# Fitting a nanobody to the helices and strands of a monooxygenase

A surface that mixes greasy side chains, exposed backbone and neighboring opposite charges poses an awkward problem. A binder has to cover the nonpolar parts while offering partners to any polar groups it takes away from water. This was the situation at a site on an antibiotic biosynthesis monooxygenase from Nitrosovibrio sp. Nv17, approached here with a 121-residue nanobody. All structures and binding changes were computed by a model, not measured.

Target sequence: MVLYFVASMATPATRRGRPFGPGVRAMLAVIYRWKLHAGKEKAFIQAWSRMTALVRRHHGSRGSRLHKAGDETYLAYAQWPDRQTFMAFLAHAPTPAEARLLQSMQDCTKQSFERMEMDMVAGRLDAP

Starting nanobody: QVQLVESGGGSVQAGGSLRLSCAASGVSFSIEAMGWFRQAPGKQREFVAAIFLRDGSTYYADSVKGRFTITRDNAKNTMYLQMDSLKPEDTAVYYCNAKEYLPGMFFKDYWGQGTQVTVSS

Predicted structure:
């Protein structure tokens, strides 16, 4: 039972009464995770950064952060203004530049994992 | 193996309608979306419409919203594009597309051979 939470495209379960923290807006976050081949970290980060810039510029993403976890595992936390914008991105064909960058990321990747789609229900992070 | 076969193209006068069909075979659970793209002479291929297979949600290019409708018949593995209020600028080769989304944001596109739509003024 591998579910992208497409079924979780539903808004968060709304129970009456409890306010979320200040500044909370409805927003979609997407988690991607990879385990890289040893020695490919710099190449992956470079391609990921360039790809992320194109997605922000051309497809309405609010950006992403890439994190190193142990064991050559990398995790990106991507933000979208809403599910419609994310789904429109999923529906488009990549440009040749985007396709080359995705191929570069894939060449660095030993294993990749199913994406997780998450609705933001509270936010307390400082601005970068 | 995903195979896509388009049909239903042809010539029509402005204001008219056409219905495109795309018969799909080999569609697996990893295929998340199907859609239509078009390419006019001298232009790049552009997105027209998409339907997501799990929830049936649809997305349209701004230039076709309100005029085109994408639907899918799951039992027949066939996708349709109903094109109404056609304009000369809709003249293009229309391609059926299926998108396989792989873990890690990777993907593959599958394409049909295309069907010509010509709208005369």
């Amino acid at each position: 039972m591998v579910l992208y939470f497409v079924a979780s495209m539903a808004t968060p379960a709304t129970r009456r009464g409890r306010p979320f923290g200040p500044g909370v807006r409805a927003m979609l976050a997407v988690i991607y995770r990879w385990k890289l081949h040893a020695g490919k970290e710099k190449a992956f980060i470079q391609a990921w950064s360039r790809m992320t810039a194109l997605v922000r510029r051309h497809h309405g993403s609010r950006g992403s952060r890439l994190h190193k976890a142990g064991d050559e595992t990398y995790l990106a936390y991507a933000q979208w203004p809403d599910r419609q914008t994310f789904m429109a991105f999923l529906a488009h064909a990549p440009t040749p530049a985007e396709a080359r960058l995705l191929q570069s990321m894939q060449d660095c990747t030993k294993q990749s994992f199913e994406r997780m789609e998450m609705d933001m229900v509270a936010g307390r992070l400082d601005a970068p | 193996q995903v195979q896509l076969v388009e049909s239903g193209g042809g010539s029509v006068q402005a204001g008219g309608s056409l219905r495109l069909s795309c018969a799909a075979s080999g569609v697996s659970f990893s295929i998340e979306a199907m859609g239509w793209f078009r390419q006019a002479p001298g232009k790049q291929r552009e997105f027209v419409a998409a339907i997501f297979l799990r929830d049936g949600s649809t997305y349209y290019a701004d230039s076709v919203k309100g005029r085109f409708t994408i639907t899918r018949d799951n039992a027949k593995n066939t996708m349709y594009l109903q094109m109404d209020s056609l304009k000369p600028e809709d003249t293009a080769v229309y391609y059926c597309n299926a998108k396989e989304y792989l873990p890690g944001m990777f993907f593959k596109d599958y394409w049909g051979q295309g069907t010509q739509v010509t709208v005369s003024s």

Numbering runs sequentially along each chain, not by an antibody scheme. At the start, the nanobody's second binding loop, CDR2, lay against the target helix around Met87, while its third, CDR3, reached from target Leu90 to Trp34 and Phe113. Each candidate was made from, and compared with, the best design so far, called the working design.

## 1. Lys99Thr

The predicted verdict on Lys99Thr was strongly detrimental. In CDR3, Lys99 had rested against target Leu90, Ala91 and His92 and hydrogen-bonded to the His92 backbone. The variant had no reliable pose, but threonine was probably too short to reach that backbone. Lysine stayed.

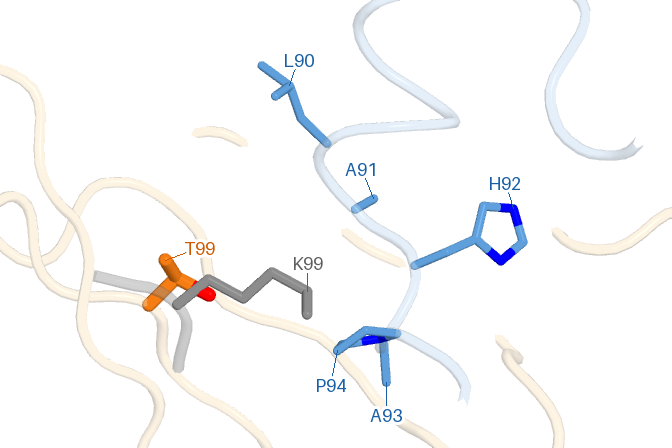
Lys99Thr overlaid on the earlier pose near target Leu90, Ala91 and His92, with the old side chain gray, the new one orange and target residues blue. Here and below, any dashes link polar atoms that lie close in one sampled model; the description keeps to bonds found in a majority of the models.

## 2. Tyr101Arg and Phe106Gly

Against the working design, Tyr101Arg with Phe106Gly was predicted to be far weaker. Binder Tyr101 had contacted target Leu90 and bonded to its backbone, while Phe106 had nestled against target Trp34, Met105 and Gln106. No dependable pose emerged, and the pair was dropped. Removing a whole aromatic ring was a plausible cause, although neither substitution was tested alone.

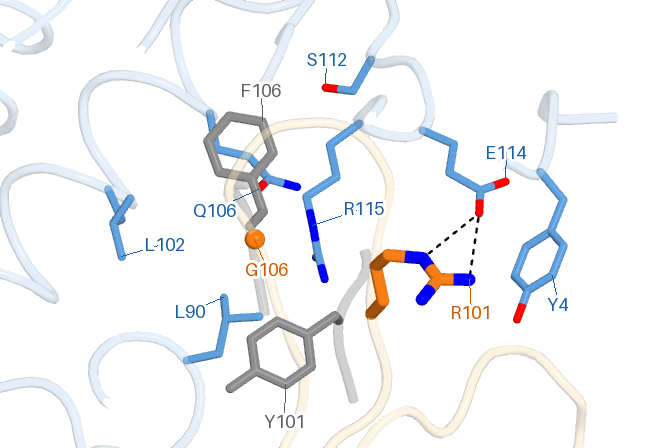
Tyr101Arg and Phe106Gly with target Leu90, Leu102, Gln106, Glu114 and Arg115.

## 3. Glu32Tyr and Phe106Arg

Glu32Tyr and Phe106Arg together made computed binding much weaker. The first removed the CDR1 charge that formed a salt bridge with target Arg115, and the second put a charge where a nonpolar ring had met target Trp34 and Met105. Either could have hurt, and the model could not place this candidate with confidence. Neither was kept.

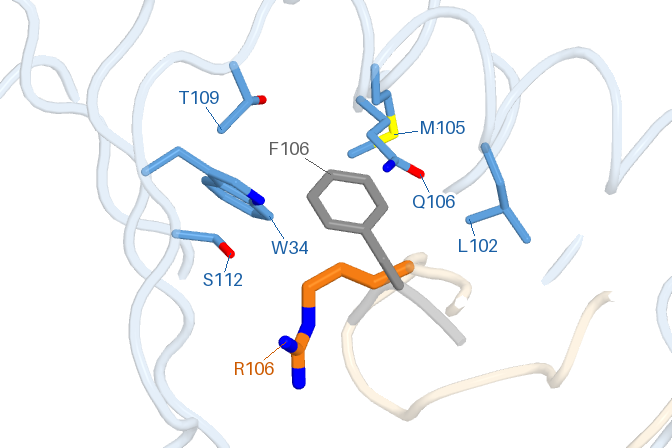
Phe106Arg with target Trp34, Leu102, Met105 and Gln106.

## 4. Asp109Phe

In the model, the Asp109Phe variant engaged the target less strongly than the working design did. Asp109, late in CDR3, had only grazed target Ala93 and Pro94, whereas phenylalanine packed against both. The pose also moved, so the extra contact may have come at the expense of fit elsewhere. Aspartate remained.

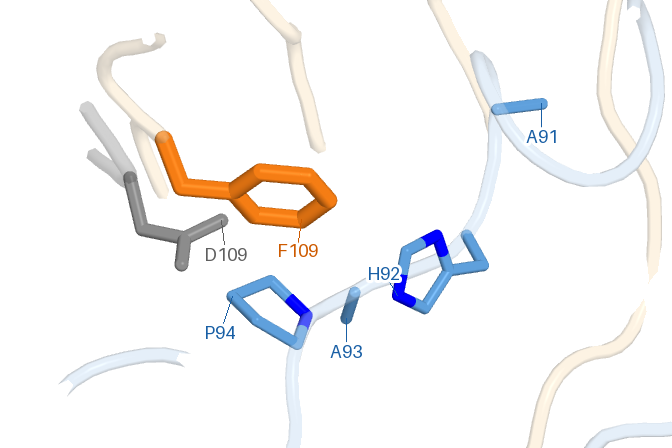
Asp109Phe with target Ala91, His92, Ala93 and Pro94.

## 5. Gly104Tyr

The prediction was that Gly104Tyr greatly weakened binding. The backbone of binder Gly104 had hydrogen-bonded to target Trp34 and to the backbone of target Phe113. Glycine allows close approaches and unusual backbone angles, and a bulky tyrosine probably could not fit the same way. With no trustworthy pose, that remained an inference. Glycine was retained.

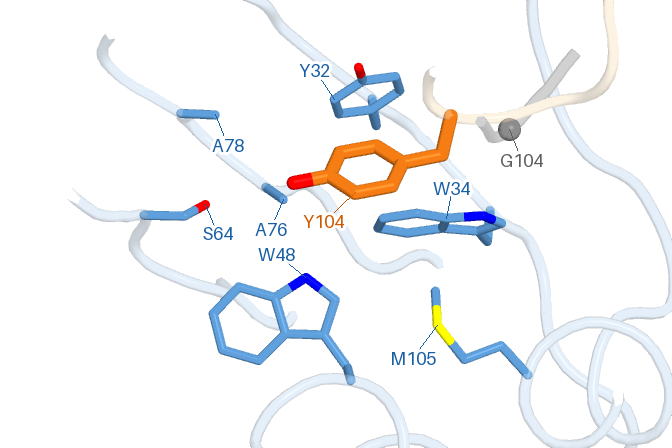
Gly104Tyr overlaid on the earlier pose, with target Tyr32, Trp34, Trp48 and Met105.

## 6. Glu32Tyr and Phe107Ser

Glu32Tyr with Phe107Ser was judged detrimental to predicted binding. Binder position 32 traded its salt bridge with target Arg115 for packing and a backbone hydrogen bond at target Leu90. Ser107 held no lasting contact where phenylalanine had covered target Pro94 and Leu102.

Elsewhere, binder Tyr101 moved from Leu90 to target Glu114 and Arg115, and binder Met105 lost touch with Leu102. The new contacts apparently did not repay the losses, and both substitutions were discarded.

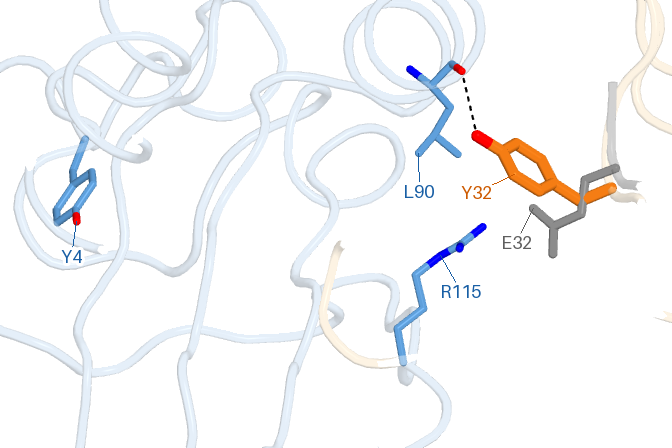
Glu32Tyr with target Tyr4, Leu90 and Arg115.

## 7. Pro103Thr

Compared with the working design, Pro103Thr was computed to be about equivalent. Binder Pro103 had lain along target Ser112, Phe113 and Glu114, bonding to Ser112 through its own backbone. Threonine instead hydrogen-bonded to the Ser112 side chain and the backbones of Ser112 and Phe113.

As the pose adjusted, binder Tyr101 left target Leu90 for the Arg115 backbone, and binder Gly104 lost its bond to target Trp34. Binder Phe106 and Phe107 picked up target Leu102 and Leu90, respectively. Gains and losses seemed to cancel, and proline stayed.

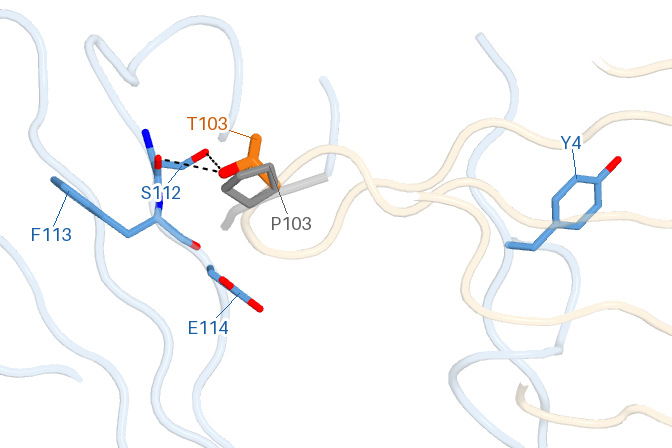
Pro103Thr with target Ser112, Phe113 and Glu114.

## 8. Lys99Arg and Tyr101Lys

Lys99Arg with Tyr101Lys made predicted binding stronger, and this candidate became the working design. Arginine has a long reach and several hydrogen-bond donors, and Arg99 bonded to the backbones of both target Leu90 and His92, though lysine's packing was lost. Lys101 gave up tyrosine's hold on Leu90 for a salt bridge with target Glu114, at the price of sitting near the positive target Arg115.

The pose shifted, giving binder Arg54 a similar bargain: a salt bridge with target Glu117, close to target Arg83. Binder Pro103 lost its bond to target Ser112, and framework Trp111 left target Ala93. The new polar contacts plausibly outweighed these costs, but the credit belonged to the pair.

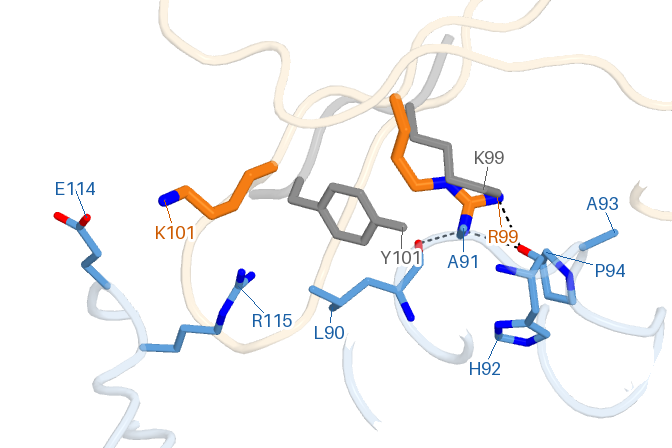
Lys99Arg and Tyr101Lys with target Leu90, His92, Glu114 and Arg115.

## 9. Phe52Tyr

The Phe52Tyr variant was predicted to engage the target far less strongly than the working design did. In CDR2, Phe52 had sat on a nonpolar patch formed by target Met87, Leu90 and Ala91. Tyrosine adds only a hydroxyl, which may have lacked room or a hydrogen-bond partner there, though there was no reliable pose to check. Phenylalanine was kept.

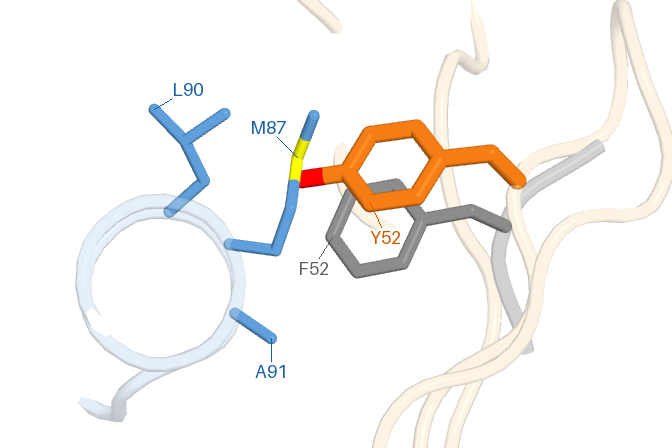
Phe52Tyr with target Met87, Leu90 and Ala91.

## 10. Phe106Tyr

The model suggested that Phe106Tyr left binding essentially unchanged. The ring still lay against target Trp34, Met105 and Gln106, and tyrosine added hydrogen bonds to target Trp34 and Thr109. Binder Pro103 also regained its bond to target Ser112. The new bonds may only have repaid the cost of taking a hydroxyl out of water. The working design kept Phe106.

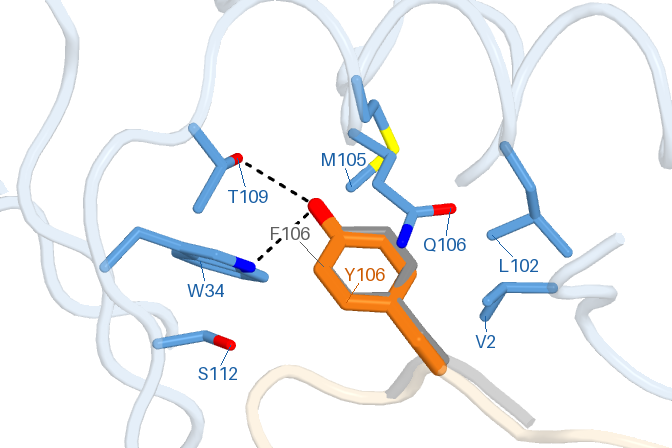
Phe106Tyr with target Trp34, Met105, Gln106 and Thr109.

## 11. Phe106Ile

For Phe106Ile, the computed verdict was severely detrimental. Isoleucine kept contact with target Gln106 but lost target Trp34 and Met105. The pose moved, and binder Gly104 no longer bonded to Trp34. Hydrophobicity alone seemed insufficient without the reach and flat face of a ring, and the candidate was set aside.

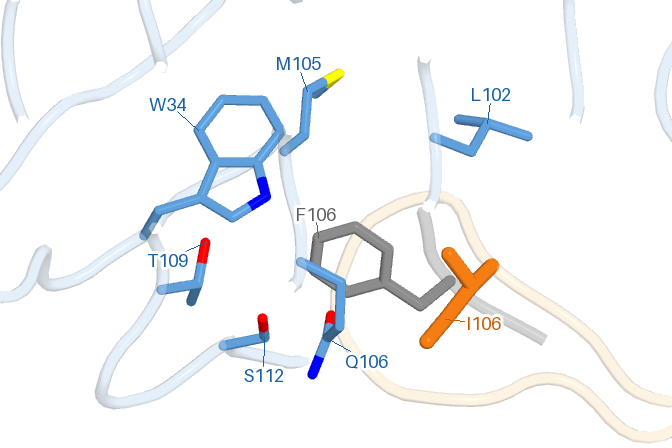
Phe106Ile with target Trp34, Met105 and Gln106.

## 12. Phe107Tyr

Set against the working design, Phe107Tyr came out stronger in the prediction and was carried forward. Phenylalanine had rested on target Pro94, whereas tyrosine only brushed Pro94 and Leu102. Binder Pro103 recovered its backbone bond to target Ser112, but that had also happened with Phe106Tyr without benefit. The contacts did not clearly explain this gain.

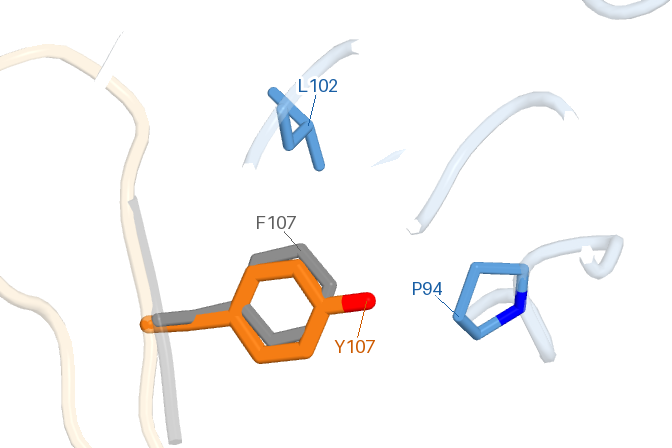
Phe107Tyr with target Pro94 and Leu102.

## 13. Arg54Leu and Tyr59Trp

Arg54Leu and Tyr59Trp, both in CDR2, made modelled binding weaker. Arg54 had touched target Met87 and paired with target Glu117, despite the target's nearby Arg83 and Arg115. Leucine made no stable contact. Trp59 covered the same target residues as tyrosine had: Gln84, Met87 and Ala88.

The pose shifted, and binder Tyr107 settled onto target Pro94. The lost salt bridge or the larger ring could have been responsible for the decline, and neither substitution was adopted.

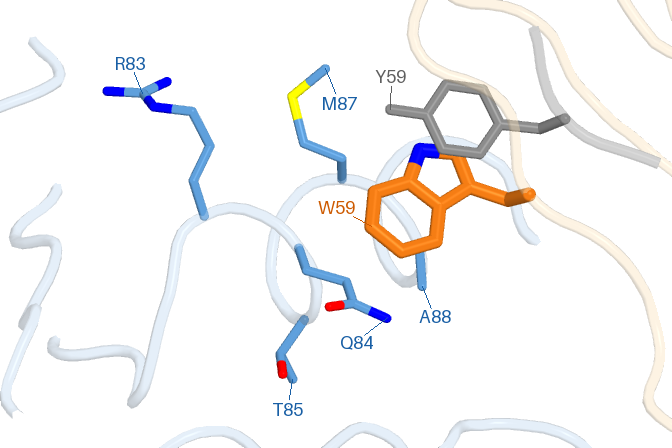
Tyr59Trp with target Gln84, Met87 and Ala88.

## 14. Tyr59Val

In the model, the Tyr59Val variant engaged the target more strongly than the working design did, and it took that design's place. Valine kept contact with target Met87 and Ala88 while giving up Gln84. Its neighbors filled in, with binder Ser57 meeting Met87 and the backbone of binder Thr58 hydrogen-bonding to Gln84. A smaller side chain probably let this stretch of CDR2 sit closer to the helix.

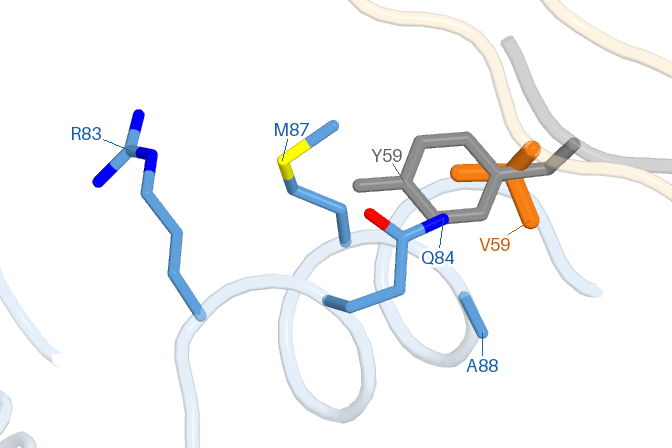
Tyr59Val with target Gln84, Met87 and Ala88.

## 15. Phe106His

By the model's estimate, Phe106His weakened binding sharply. Histidine touched and hydrogen-bonded to target Gln106 and bonded to the target's Met1 backbone, but it no longer covered target Trp34 or Met105. Nearby, binder Gly104 lost its bond to Trp34, binder Met105 parted from the target's Met105, and binder Tyr107 came off target Leu102. A smaller, more polar ring appeared unable to hold this patch, so Phe106 stayed.

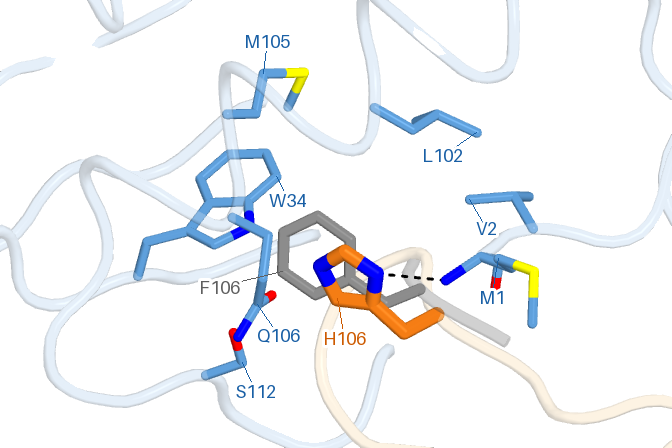
Phe106His with target Met1, Trp34, Met105 and Gln106.

## 16. Met105Pro

The binder substitution Met105Pro was rated roughly inconsequential for predicted binding. Proline kept contact with target Tyr32, Trp34 and Leu102, but not with target Met105. In the shifted pose, binder Phe106 gained target Ser112, while binder Gly104 lost its bond to Trp34. The retained nonpolar contacts may have been enough, but with no clear gain, methionine remained.

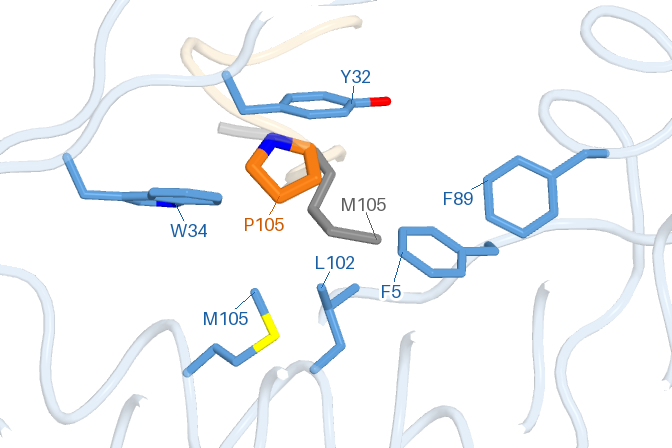
Binder Met105Pro with target Tyr32, Trp34, Leu102 and Met105.

## 17. Ser57Gln and Met105Ile

Relative to the working design, Ser57Gln with Met105Ile was predicted to be weaker. Gln57 touched target Met87, as serine had. Ile105 kept target Tyr32 and Trp34 but lost target Leu102 and Met105, while binder Phe106 gained target Ser112. Since the tolerated proline had kept Leu102, losing that contact was a plausible cause, though Gln57 could have contributed. Neither substitution was kept.

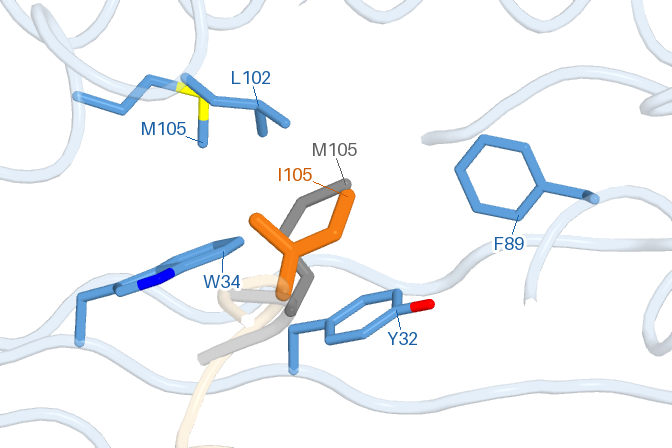
Binder Met105Ile with target Tyr32, Trp34, Leu102 and Met105.

## The resulting design

The best design was candidate 14, which carried Tyr59Val, Lys99Arg, Tyr101Lys and Phe107Tyr. It was predicted to bind far better than the starting nanobody, and its interface was modelled with confidence.

Final sequence: QVQLVESGGGSVQAGGSLRLSCAASGVSFSIEAMGWFRQAPGKQREFVAAIFLRDGSTVYADSVKGRFTITRDNAKNTMYLQMDSLKPEDTAVYYCNAREKLPGMFYKDYWGQGTQVTVSS

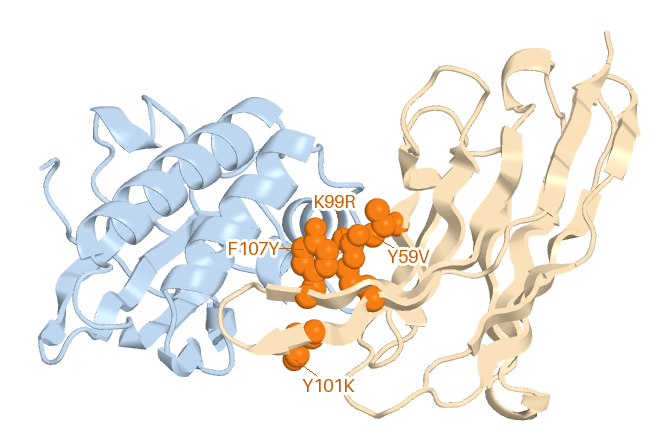
The whole final complex, with the target pale blue, the binder pale orange and the side chains that differ from the start as orange spheres.

## What this target wants from a binder

The predictions favored a CDR3 that fitted closely around target Trp34. Binder position 106 did best with phenylalanine or tyrosine and poorly with isoleucine or histidine. Position 105 accepted methionine or proline, both of which reached target Tyr32, Trp34 and Leu102. Glycine was strongly preferred over tyrosine at 104, probably for its size or flexibility, since its bond to Trp34 could be lost without a net penalty. Tyrosine outperformed phenylalanine at 107 for unclear reasons.

Along the target's Met87 helix, the predictions favored phenylalanine at binder position 52 and a compact valine at 59. They also favored long, positively charged side chains at 99 and 101, supported as a pair: arginine bonding to the target backbone at Leu90 and His92, and lysine meeting target Glu114. The salt bridges from binder Glu32 and Arg54 looked worth preserving, although those residues were only replaced alongside others.

The changes to avoid, according to the model, were shortening position 99, adding bulk at 59 or 109, crowding 104, giving up the six-membered ring at 106 and adding a hydroxyl at 52, with the evidence against bulk at 59 being partly indirect. Extra contacts alone did not guarantee better predicted binding, so each was best weighed against what the neighboring residues gained or lost.